The target is a plasmid stabilization protein from Candidatus Pacearchaeota.

Target sequence: MFQGKEVSVRLSEEADMVYQELNEIVGKEKLKGIDSSFHQTLLRSINRVRDLLKQNPFAGDQVSKRQIPPRYIQKFDVDNAWRIELADRWRLVYTITGNQIEIITFVMDIFDHRDYDKVFGYKH

Starting minibinder sequence: EKEFLSVIKKGNKTKYYVYRKSDDDNGNKFDPVIRIYKDKKLKPLKDKPGYYELDGDYFYYDEKTKKYEYVDKDKIK

In silico complex, binder last:
Amino acid sequence: MFQGKEVSVRLSEEADMVYQELNEIVGKEKLKGIDSSFHQTLLRSINRVRDLLKQNPFAGDQVSKRQIPPRYIQKFDVDNAWRIELADRWRLVYTITGNQIEIITFVMDIFDHRDYDKVFGYKH
Amino acid sequence: EKEFLSVIKKGNKTKYYVYRKSDDDNGNKFDPVIRIYKDKKLKPLKDKPGYYELDGDYFYYDEKTKKYEYVDKDKIK
């Protein structure tokens, strides 16, 4: 709940595939008795960020409108983008939208810093 | 799993997200968006109060939850 509205955190297809793959890897690691890994650390940071964004959609860093990669505008018709750091220099990129009854934090990408720089920083 | 529609109006543009709740009993905190409609219009069905059509898909608006829920065409007519 934020400013009297329910907050939902939703995933694009691409972000959902990353999240599901991480859950599968961590599940296999735990069955093998592996209790600490890069994947477990990353998955915990994603889940922590989900909970943070449910409490405050504006917790990330806003990307200036001029710097929003065209792929997000073309694919999702967004007019804002936000980023928040995960473990191991991964980034979660989302947009904030909504209606009269809900705030929607729509997670467009979850990727490492190399993929992030390719999408955002290549133009620099 | 149930599918729902969020209606997002900004100026004179309307955008529609269809999303799925994969764990409705435990409050799934991530809900995948499975379809996005742009440049379409959600239209009420003339003789079926509470039912709407969007680009060949059908939804029921629940006044209690204030949510549009996907419905199969066969169950309307």
């Amino acid at each position: 709940m934020f400013q009297g509205k329910e907050v939902s955190v939703r995933l694009s297809e691409e972000a959902d595939m990353v999240y599901q793959e991480l859950n599968e890897i961590v599940g296999k690691e735990k069955l093998k008795g592996i209790d600490s890994s890069f994947h477990q650390t990353l998955l915990r940071s994603i889940n922590r960020v989900r909970d943070l964004l449910k409490q405050n959609p504006f917790a990330g860093d806003q990307v200036s409108k001029r710097q929003i990669p065209p792929r997000y505008i073309q694919k999702f018709d967004v007019d804002n983008a936000w980023r928040i750091e995960l473990a191991d220099r991964w980034r979660l990129v989302y947009t904030i939208t909504g209606n009269q009854i809900e705030i929607i934090t729509f997670v467009m990408d979850i990727f490492d810093h190399r993929d992030y720089d390719k999408v955002f920083g290549y133009k620099h | 799993e149930k599918e729902f529609l969020s209606v997002i109006k900004k100026g004179n543009k309307t955008k529609y997200y269809v999303y799925r709740k994969s764990d409705d009993d435990n409050g799934n905190k991530f809900d995948p968006v499975i379809r996005i409609y742009k440049d379409k219009k959600l239209k009420p069905l003339k003789d079926k109060p509470g039912y709407y059509e969007l680009d060949g898909d059908y939804f029921y608006y629940d006044e209690k939850t204030k949510k549009y829920e996907y419905v199969d065409k066969d169950k309307i007519k």

Every structure and binding outcome described here is a computational prediction, not a measurement.

## Variant 1

Is binding preserved when the binder's lysine 29 changes to leucine? It is predicted to be preserved and improved.

Lys29, in a binder loop, only grazes the target's Val9, Arg50 and Lys54. Leu29 rests against target Asn47 and Arg50, and its backbone hydrogen-bonds to Arg50. Binder Tyr17 and Ile36 also gain contact with target Phe106. An uncharged side chain with enough reach probably suits this positive patch better than another positive charge. This variant becomes the running best.

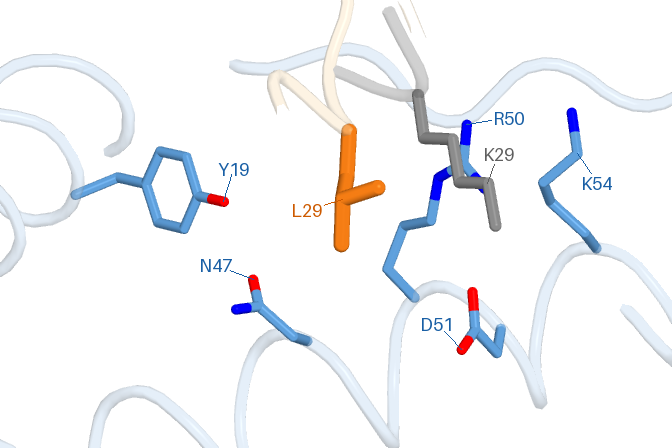
Lysine 29 to leucine, with the old side chain gray, the new one orange, and target residues including Asn47, Arg50 and Lys54 blue. These views use one predicted model apiece and draw its polar contacts as dashes; the text counts only contacts that most of the models share.

## Variant 2

Is the binder weaker or stronger with phenylalanine 30 changed to leucine? Weaker, by prediction.

From the same loop, Phe30 nestles against target Val9, Leu11, Tyr19, Ile46 and Arg50. Leu30 no longer reaches Ile46, suggesting that it underfills this largely hydrophobic site. Its neighbors suffer too: Leu29 loses its contact with target Asn47 and its hydrogen bond to Arg50, and Asp31 loses a backbone hydrogen bond to target Val9. Phe30 stays.

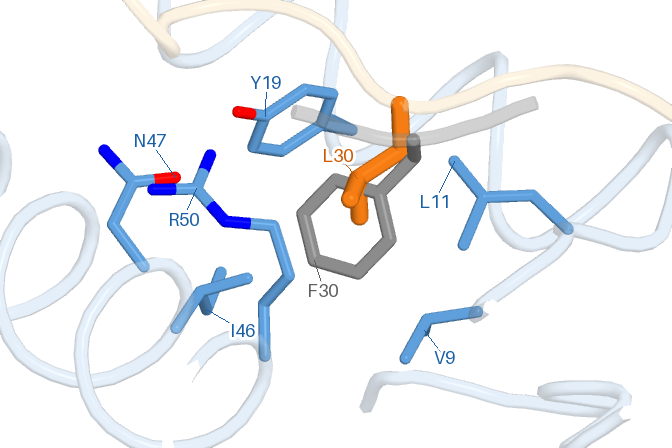
Phenylalanine 30 to leucine, among target Val9, Leu11, Tyr19, Ile46 and Arg50.

## Variant 3

Is binding tighter or looser after changing phenylalanine 30 to alanine? Far looser, the prediction says.

The binder cannot be placed reliably on the target, so its new contacts are unknown. Alanine's methyl group presumably leaves most of the ring's space empty, which fits the smaller setback with leucine. Phe30 is again retained.

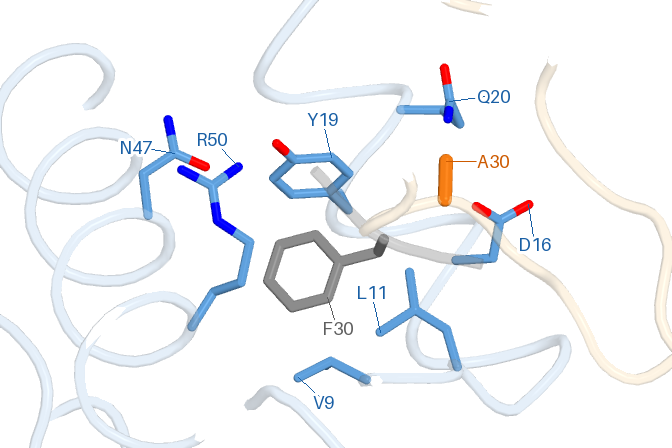
Phenylalanine 30 to alanine, with target Val9, Leu11, Tyr19 and Arg50.

## Variant 4

What happens to binding if we change leucine 29 to valine? Predicted binding gets weaker.

Val29 only brushes target Val9, Arg50 and Lys54, giving up leucine's packing against Asn47 and Arg50. The backbone hydrogen bond to Arg50 now comes from binder Gly27, and binder Ile36 loses contact with target Phe106. Being hydrophobic is apparently not enough, and valine may simply be too short. Leu29 remains.

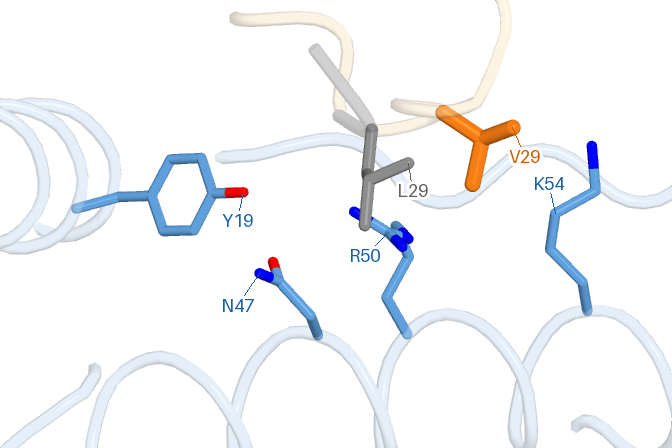
Leucine 29 to valine, near target Asn47, Arg50 and Lys54.

## Variant 5

Is it fair to say that the isoleucine 34 to threonine variant outperforms the running best? Yes, it is predicted to bind better.

Neither residue at this position in the binder's third strand keeps steady contact with the target, and binder Lys13 even loses its salt bridge to target Asp77. The contacts do not explain the gain. Thr34 joins Leu29 in the running best.

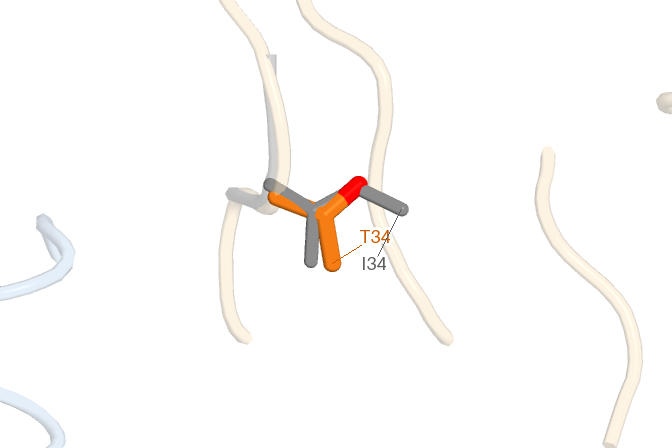
Isoleucine 34 to threonine, with no target residue close enough to draw.

## Variant 6

Does changing glutamate 3 to lysine give a better, worse or equivalent binder? A worse one, as modelled.

Position 3, in the first strand, has no lasting contact with the target before or after. Reversing the charge could alter longer-range electrostatics, but no contact accounts for the result. The running best keeps Glu3.

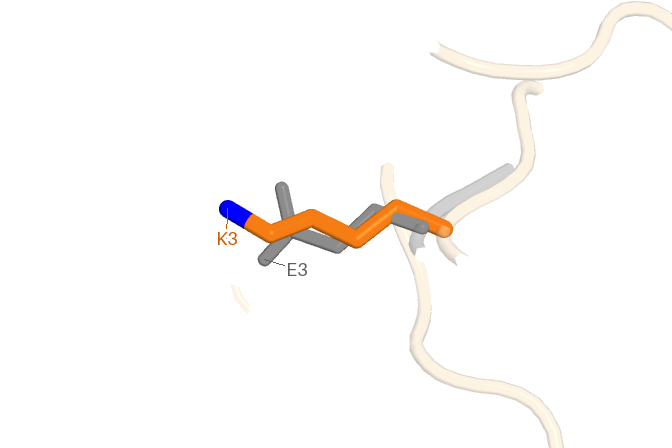
Glutamate 3 to lysine, with no target residue in drawing range.

## Variant 7

Is binding preserved on changing lysine 10 to asparagine, arginine 20 to threonine, asparagine 28 to threonine and leucine 29 to methionine? No, predicted binding is greatly reduced.

In the running best, Asn28 lies against target Tyr19. The others make only glancing contacts at this stage: Lys10 with target Asp79, Arg20 with target Asp16 and Gln20, and Leu29 with target Tyr19 and Arg50. The variant yields no dependable complex, and the loss cannot be assigned to one substitution. None is kept.

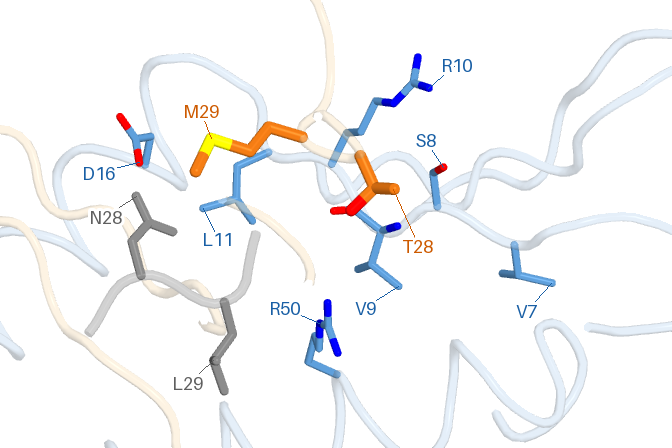
Asparagine 28 to threonine and leucine 29 to methionine, overlaid on the earlier design's pose near target Val9, Arg10 and Arg50.

## Variant 8

Is the binder weaker or stronger with valine 33 changed to leucine? It is predicted to be much weaker.

Val33, in the third strand, sits against target Arg10 and Phe106 while its backbone pairs with that of target Leu11. With Leu33, the binder's placement becomes uncertain. Valine branches close to the backbone and favors strands, whereas the longer leucine may crowd the site and disturb the pairing. Val33 stays.

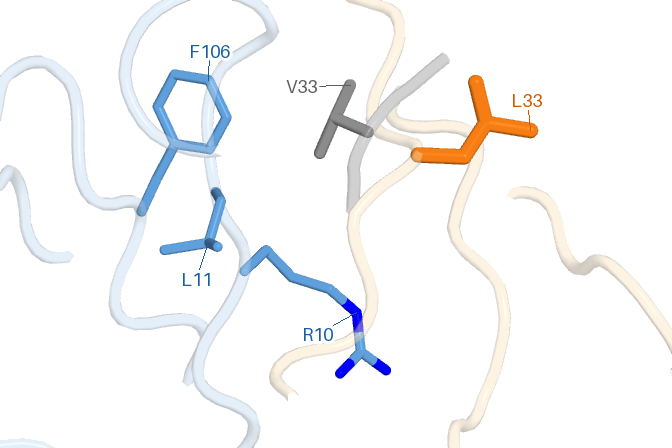
Valine 33 to leucine, beside target Arg10, Leu11 and Phe106.

## Variant 9

Is binding tighter or looser after changing lysine 13 to glutamine, lysine 15 to arginine, tyrosine 17 to histidine and arginine 20 to leucine? Computed binding is much looser.

All four lie in the second strand. Lys15 leans on target Asp77 and hydrogen-bonds to the backbone of Phe76 and Asp77, while Tyr17 meets target Phe106. Lys13 and Arg20 scarcely reach the target. A smaller, more polar ring at 17 might suit Phe106 less well, but there is no trustworthy model of the variant and no substitution is isolated. The running best is unchanged.

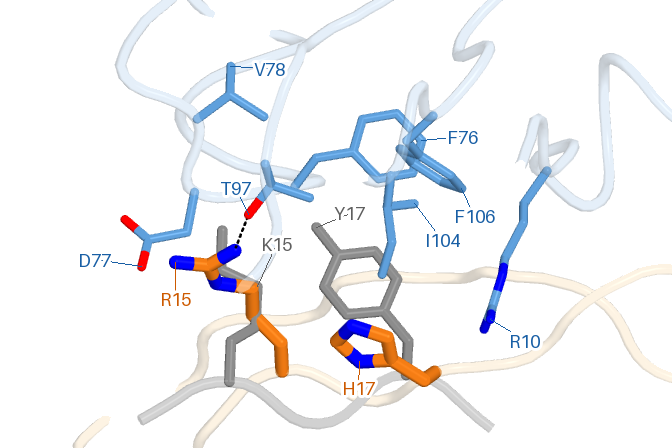
Lysine 15 to arginine and tyrosine 17 to histidine, with target Phe76, Asp77 and Phe106.

## Variant 10

What happens if we change lysine 10 to asparagine, tyrosine 17 to glutamate, leucine 29 to methionine and valine 33 to isoleucine? Predicted binding falls sharply.

No convincing bound arrangement emerges. Binder Tyr17 and Val33 both touch target Phe106 in the running best, so a charge at one and extra bulk at the other could spoil that packing. The substitutions at the lightly engaged positions 10 and 29 may also contribute. All four are dropped.

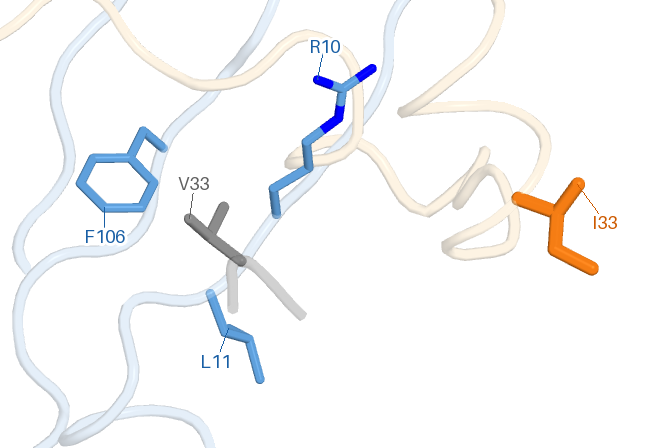
Valine 33 to isoleucine, overlaid on the earlier design's pose beside target Arg10, Leu11 and Phe106.

## Variant 11

Does the arginine 20 to leucine variant outperform the running best? No, it is predicted to underperform by a wide margin.

Arg20 only skims target Asp16 and Gln20, yet with Leu20 the binder has no well-defined position on the target. Such light contacts hardly explain the size of the loss, though a positive charge near Asp16 may matter. This substitution alone could have been enough to undermine variant 9. Arg20 is retained.

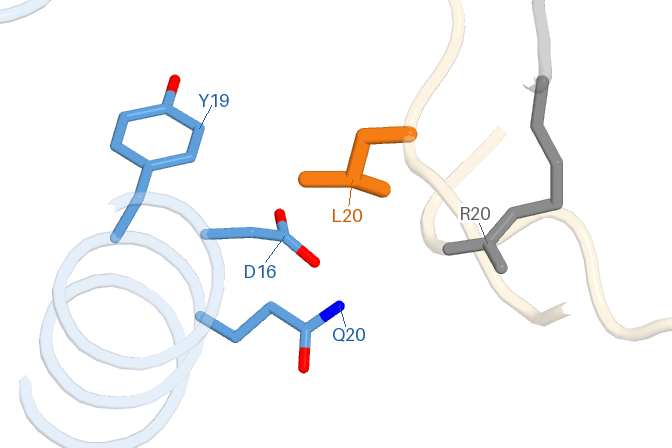
Arginine 20 to leucine, overlaid on the earlier design's pose near target Asp16, Tyr19 and Gln20.

## Variant 12

Does changing proline 32 to histidine give a better, worse or equivalent binder? About equivalent, by prediction.

Pro32, in the third strand, rests on target Asp16. His32 keeps that contact and hydrogen-bonds to target Glu13. Elsewhere, binder Asn28 gains a hydrogen bond to target Gln20, and binder Asp31 and Lys67 form salt bridges with target Arg10 and Glu6, respectively. These bring no clear benefit, perhaps because polar groups must give up water to pair. The running best keeps Pro32.

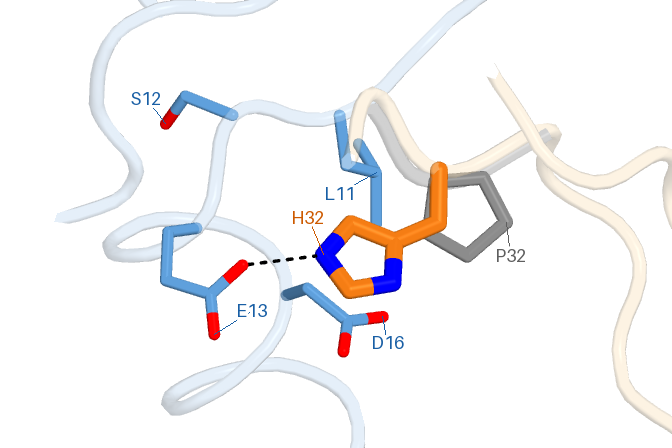
Proline 32 to histidine, with target Glu13 and Asp16.

## Variant 13

Is binding preserved in the lysine 38 to histidine variant? No, it is expected to be severely reduced.

Lys38 reaches from a loop to hydrogen-bond with the backbone of target Gln74. Histidine is shorter and mostly uncharged, so it may fail to span that gap, though the modelled complex is too uncertain to show this. Lys38 stays.

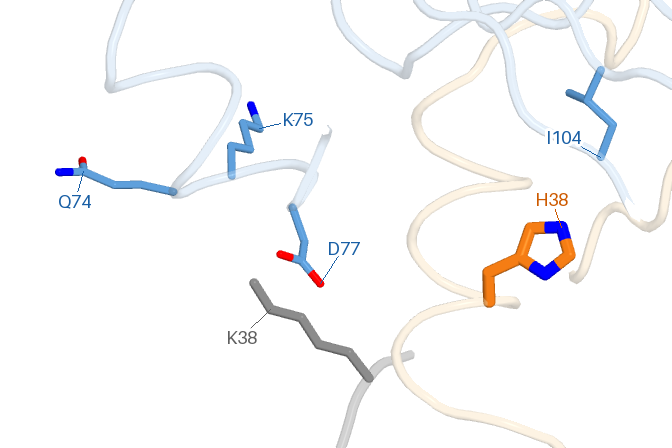
Lysine 38 to histidine, overlaid on the earlier design's pose near target Gln74, Lys75 and Asp77.

## Variant 14

Is the binder weaker or stronger with proline 32 changed to glycine? Weaker, according to the prediction.

Gly32 loses the packing against target Asp16 and only grazes Leu11. A new hydrogen bond from binder Asp31 to target Ser8 and a salt bridge from binder Lys67 to target Glu6 do not compensate. Since histidine is tolerated, the likely problem is the missing side chain or glycine's flexibility. The substitution is discarded.

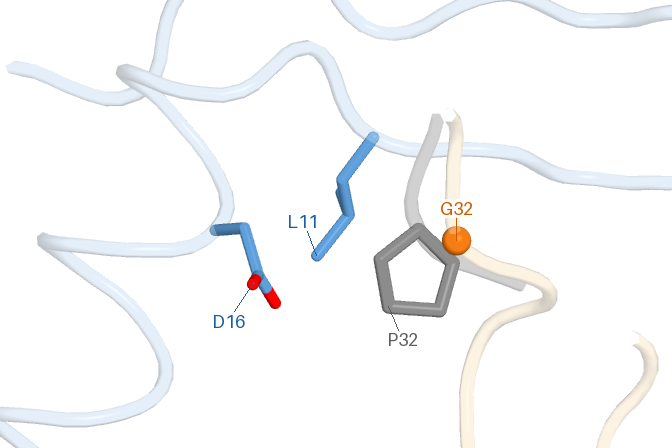
Proline 32 to glycine, with target Leu11 and Asp16.

## Variant 15

Is binding tighter or looser after changing glutamate 3 to lysine, phenylalanine 4 to glycine, asparagine 26 to lysine and proline 32 to threonine? Tighter, as computed.

Positions 3, 4 and 26 make no steady target contact in either form. Where proline simply rests on target Asp16, Thr32 lies against both Glu13 and Asp16 and hydrogen-bonds to Asp16. Binder Lys15 and Asp31 gain salt bridges to target Asp77 and Arg10, respectively, and Tyr17 reaches target Thr97. Meanwhile, Lys15, Asp31 and Lys38 lose their respective hydrogen bonds to the target backbone at Phe76, Val9 and Gln74.

Threonine's hydroxyl plausibly suits the acidic patch, but the credit belongs to the group, even though Lys3 alone is unfavorable in variant 6. All four substitutions are carried forward.

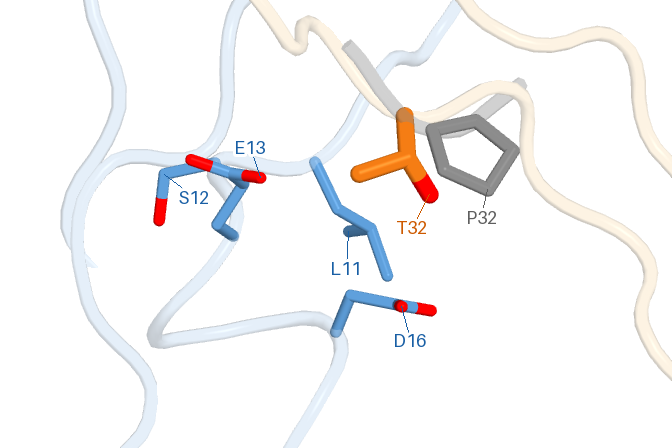
Proline 32 to threonine, with target Leu11, Ser12, Glu13 and Asp16.

## Variant 16

What happens if we change serine 6 to histidine, lysine 10 to leucine, valine 33 to isoleucine and isoleucine 36 to proline? Predicted binding becomes far weaker.

In the running best, Ser6 hydrogen-bonds to target Arg10 and Glu102, Lys10 forms a salt bridge with target Asp79, and Val33 and Ile36 both contact target Phe106. The variant cannot be positioned with confidence. Added bulk at 6 or 33, the lost charge at 10 and a strand-disrupting proline at 36 are all possible causes. None is adopted.

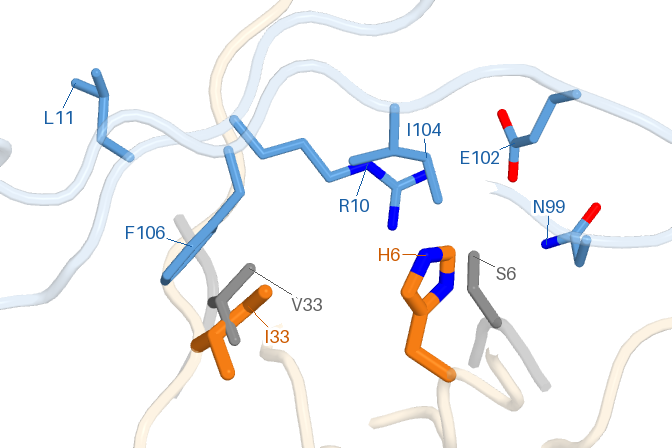
Valine 33 to isoleucine and serine 6 to histidine, with target Arg10, Leu11, Glu102 and Phe106.

## What this target wants

The best design overall is variant 15, predicted to bind far better than the starting design. It carries Lys3, Gly4, Lys26, Leu29, Thr32 and Thr34.

Final sequence: EKKGLSVIKKGNKTKYYVYRKSDDDKGNLFDTVTRIYKDKKLKPLKDKPGYYELDGDYFYYDEKTKKYEYVDKDKIK

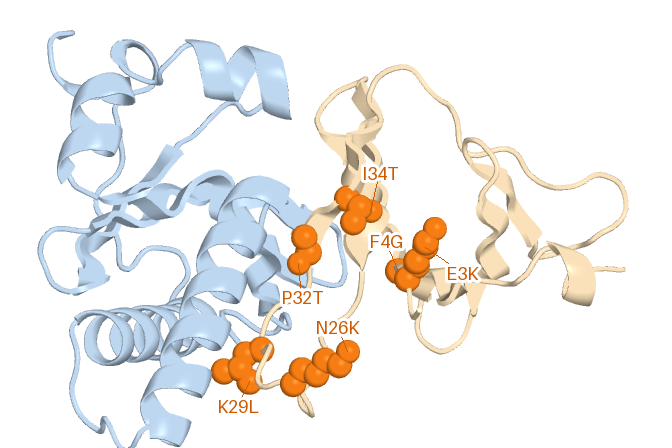
The final complex, with the target pale blue, the binder pale orange and side chains that differ from the start as orange spheres.

The predictions favor an interface centered on binder residues 29 to 33. Leucine at 29 suits target Arg50, and a large aromatic ring at 30 fills the site around target Val9, Leu11, Tyr19 and Ile46. Asp31 pairs with target Arg10, position 32 does best with a side chain that reaches target Asp16, and a compact valine at 33 fits against target Arg10 and Phe106. The backbone at 31 and 33 hydrogen-bonds to target Leu11.

Around this core, the favored design sets Tyr17 and Ile36 against target Phe106 and a small, polar Ser6 beside target Arg10 and Glu102. Its positive Lys10, Lys15 and Arg20 meet target Asp79, Asp77 and Asp16, respectively.

The predictions argue against smaller side chains at 29 or 30, glycine at 32, leucine at 20 or 33, and histidine at 38. They also caution against judging by contacts alone: extra polar bonds need not help, and a position with no steady contact, such as 34, can still matter.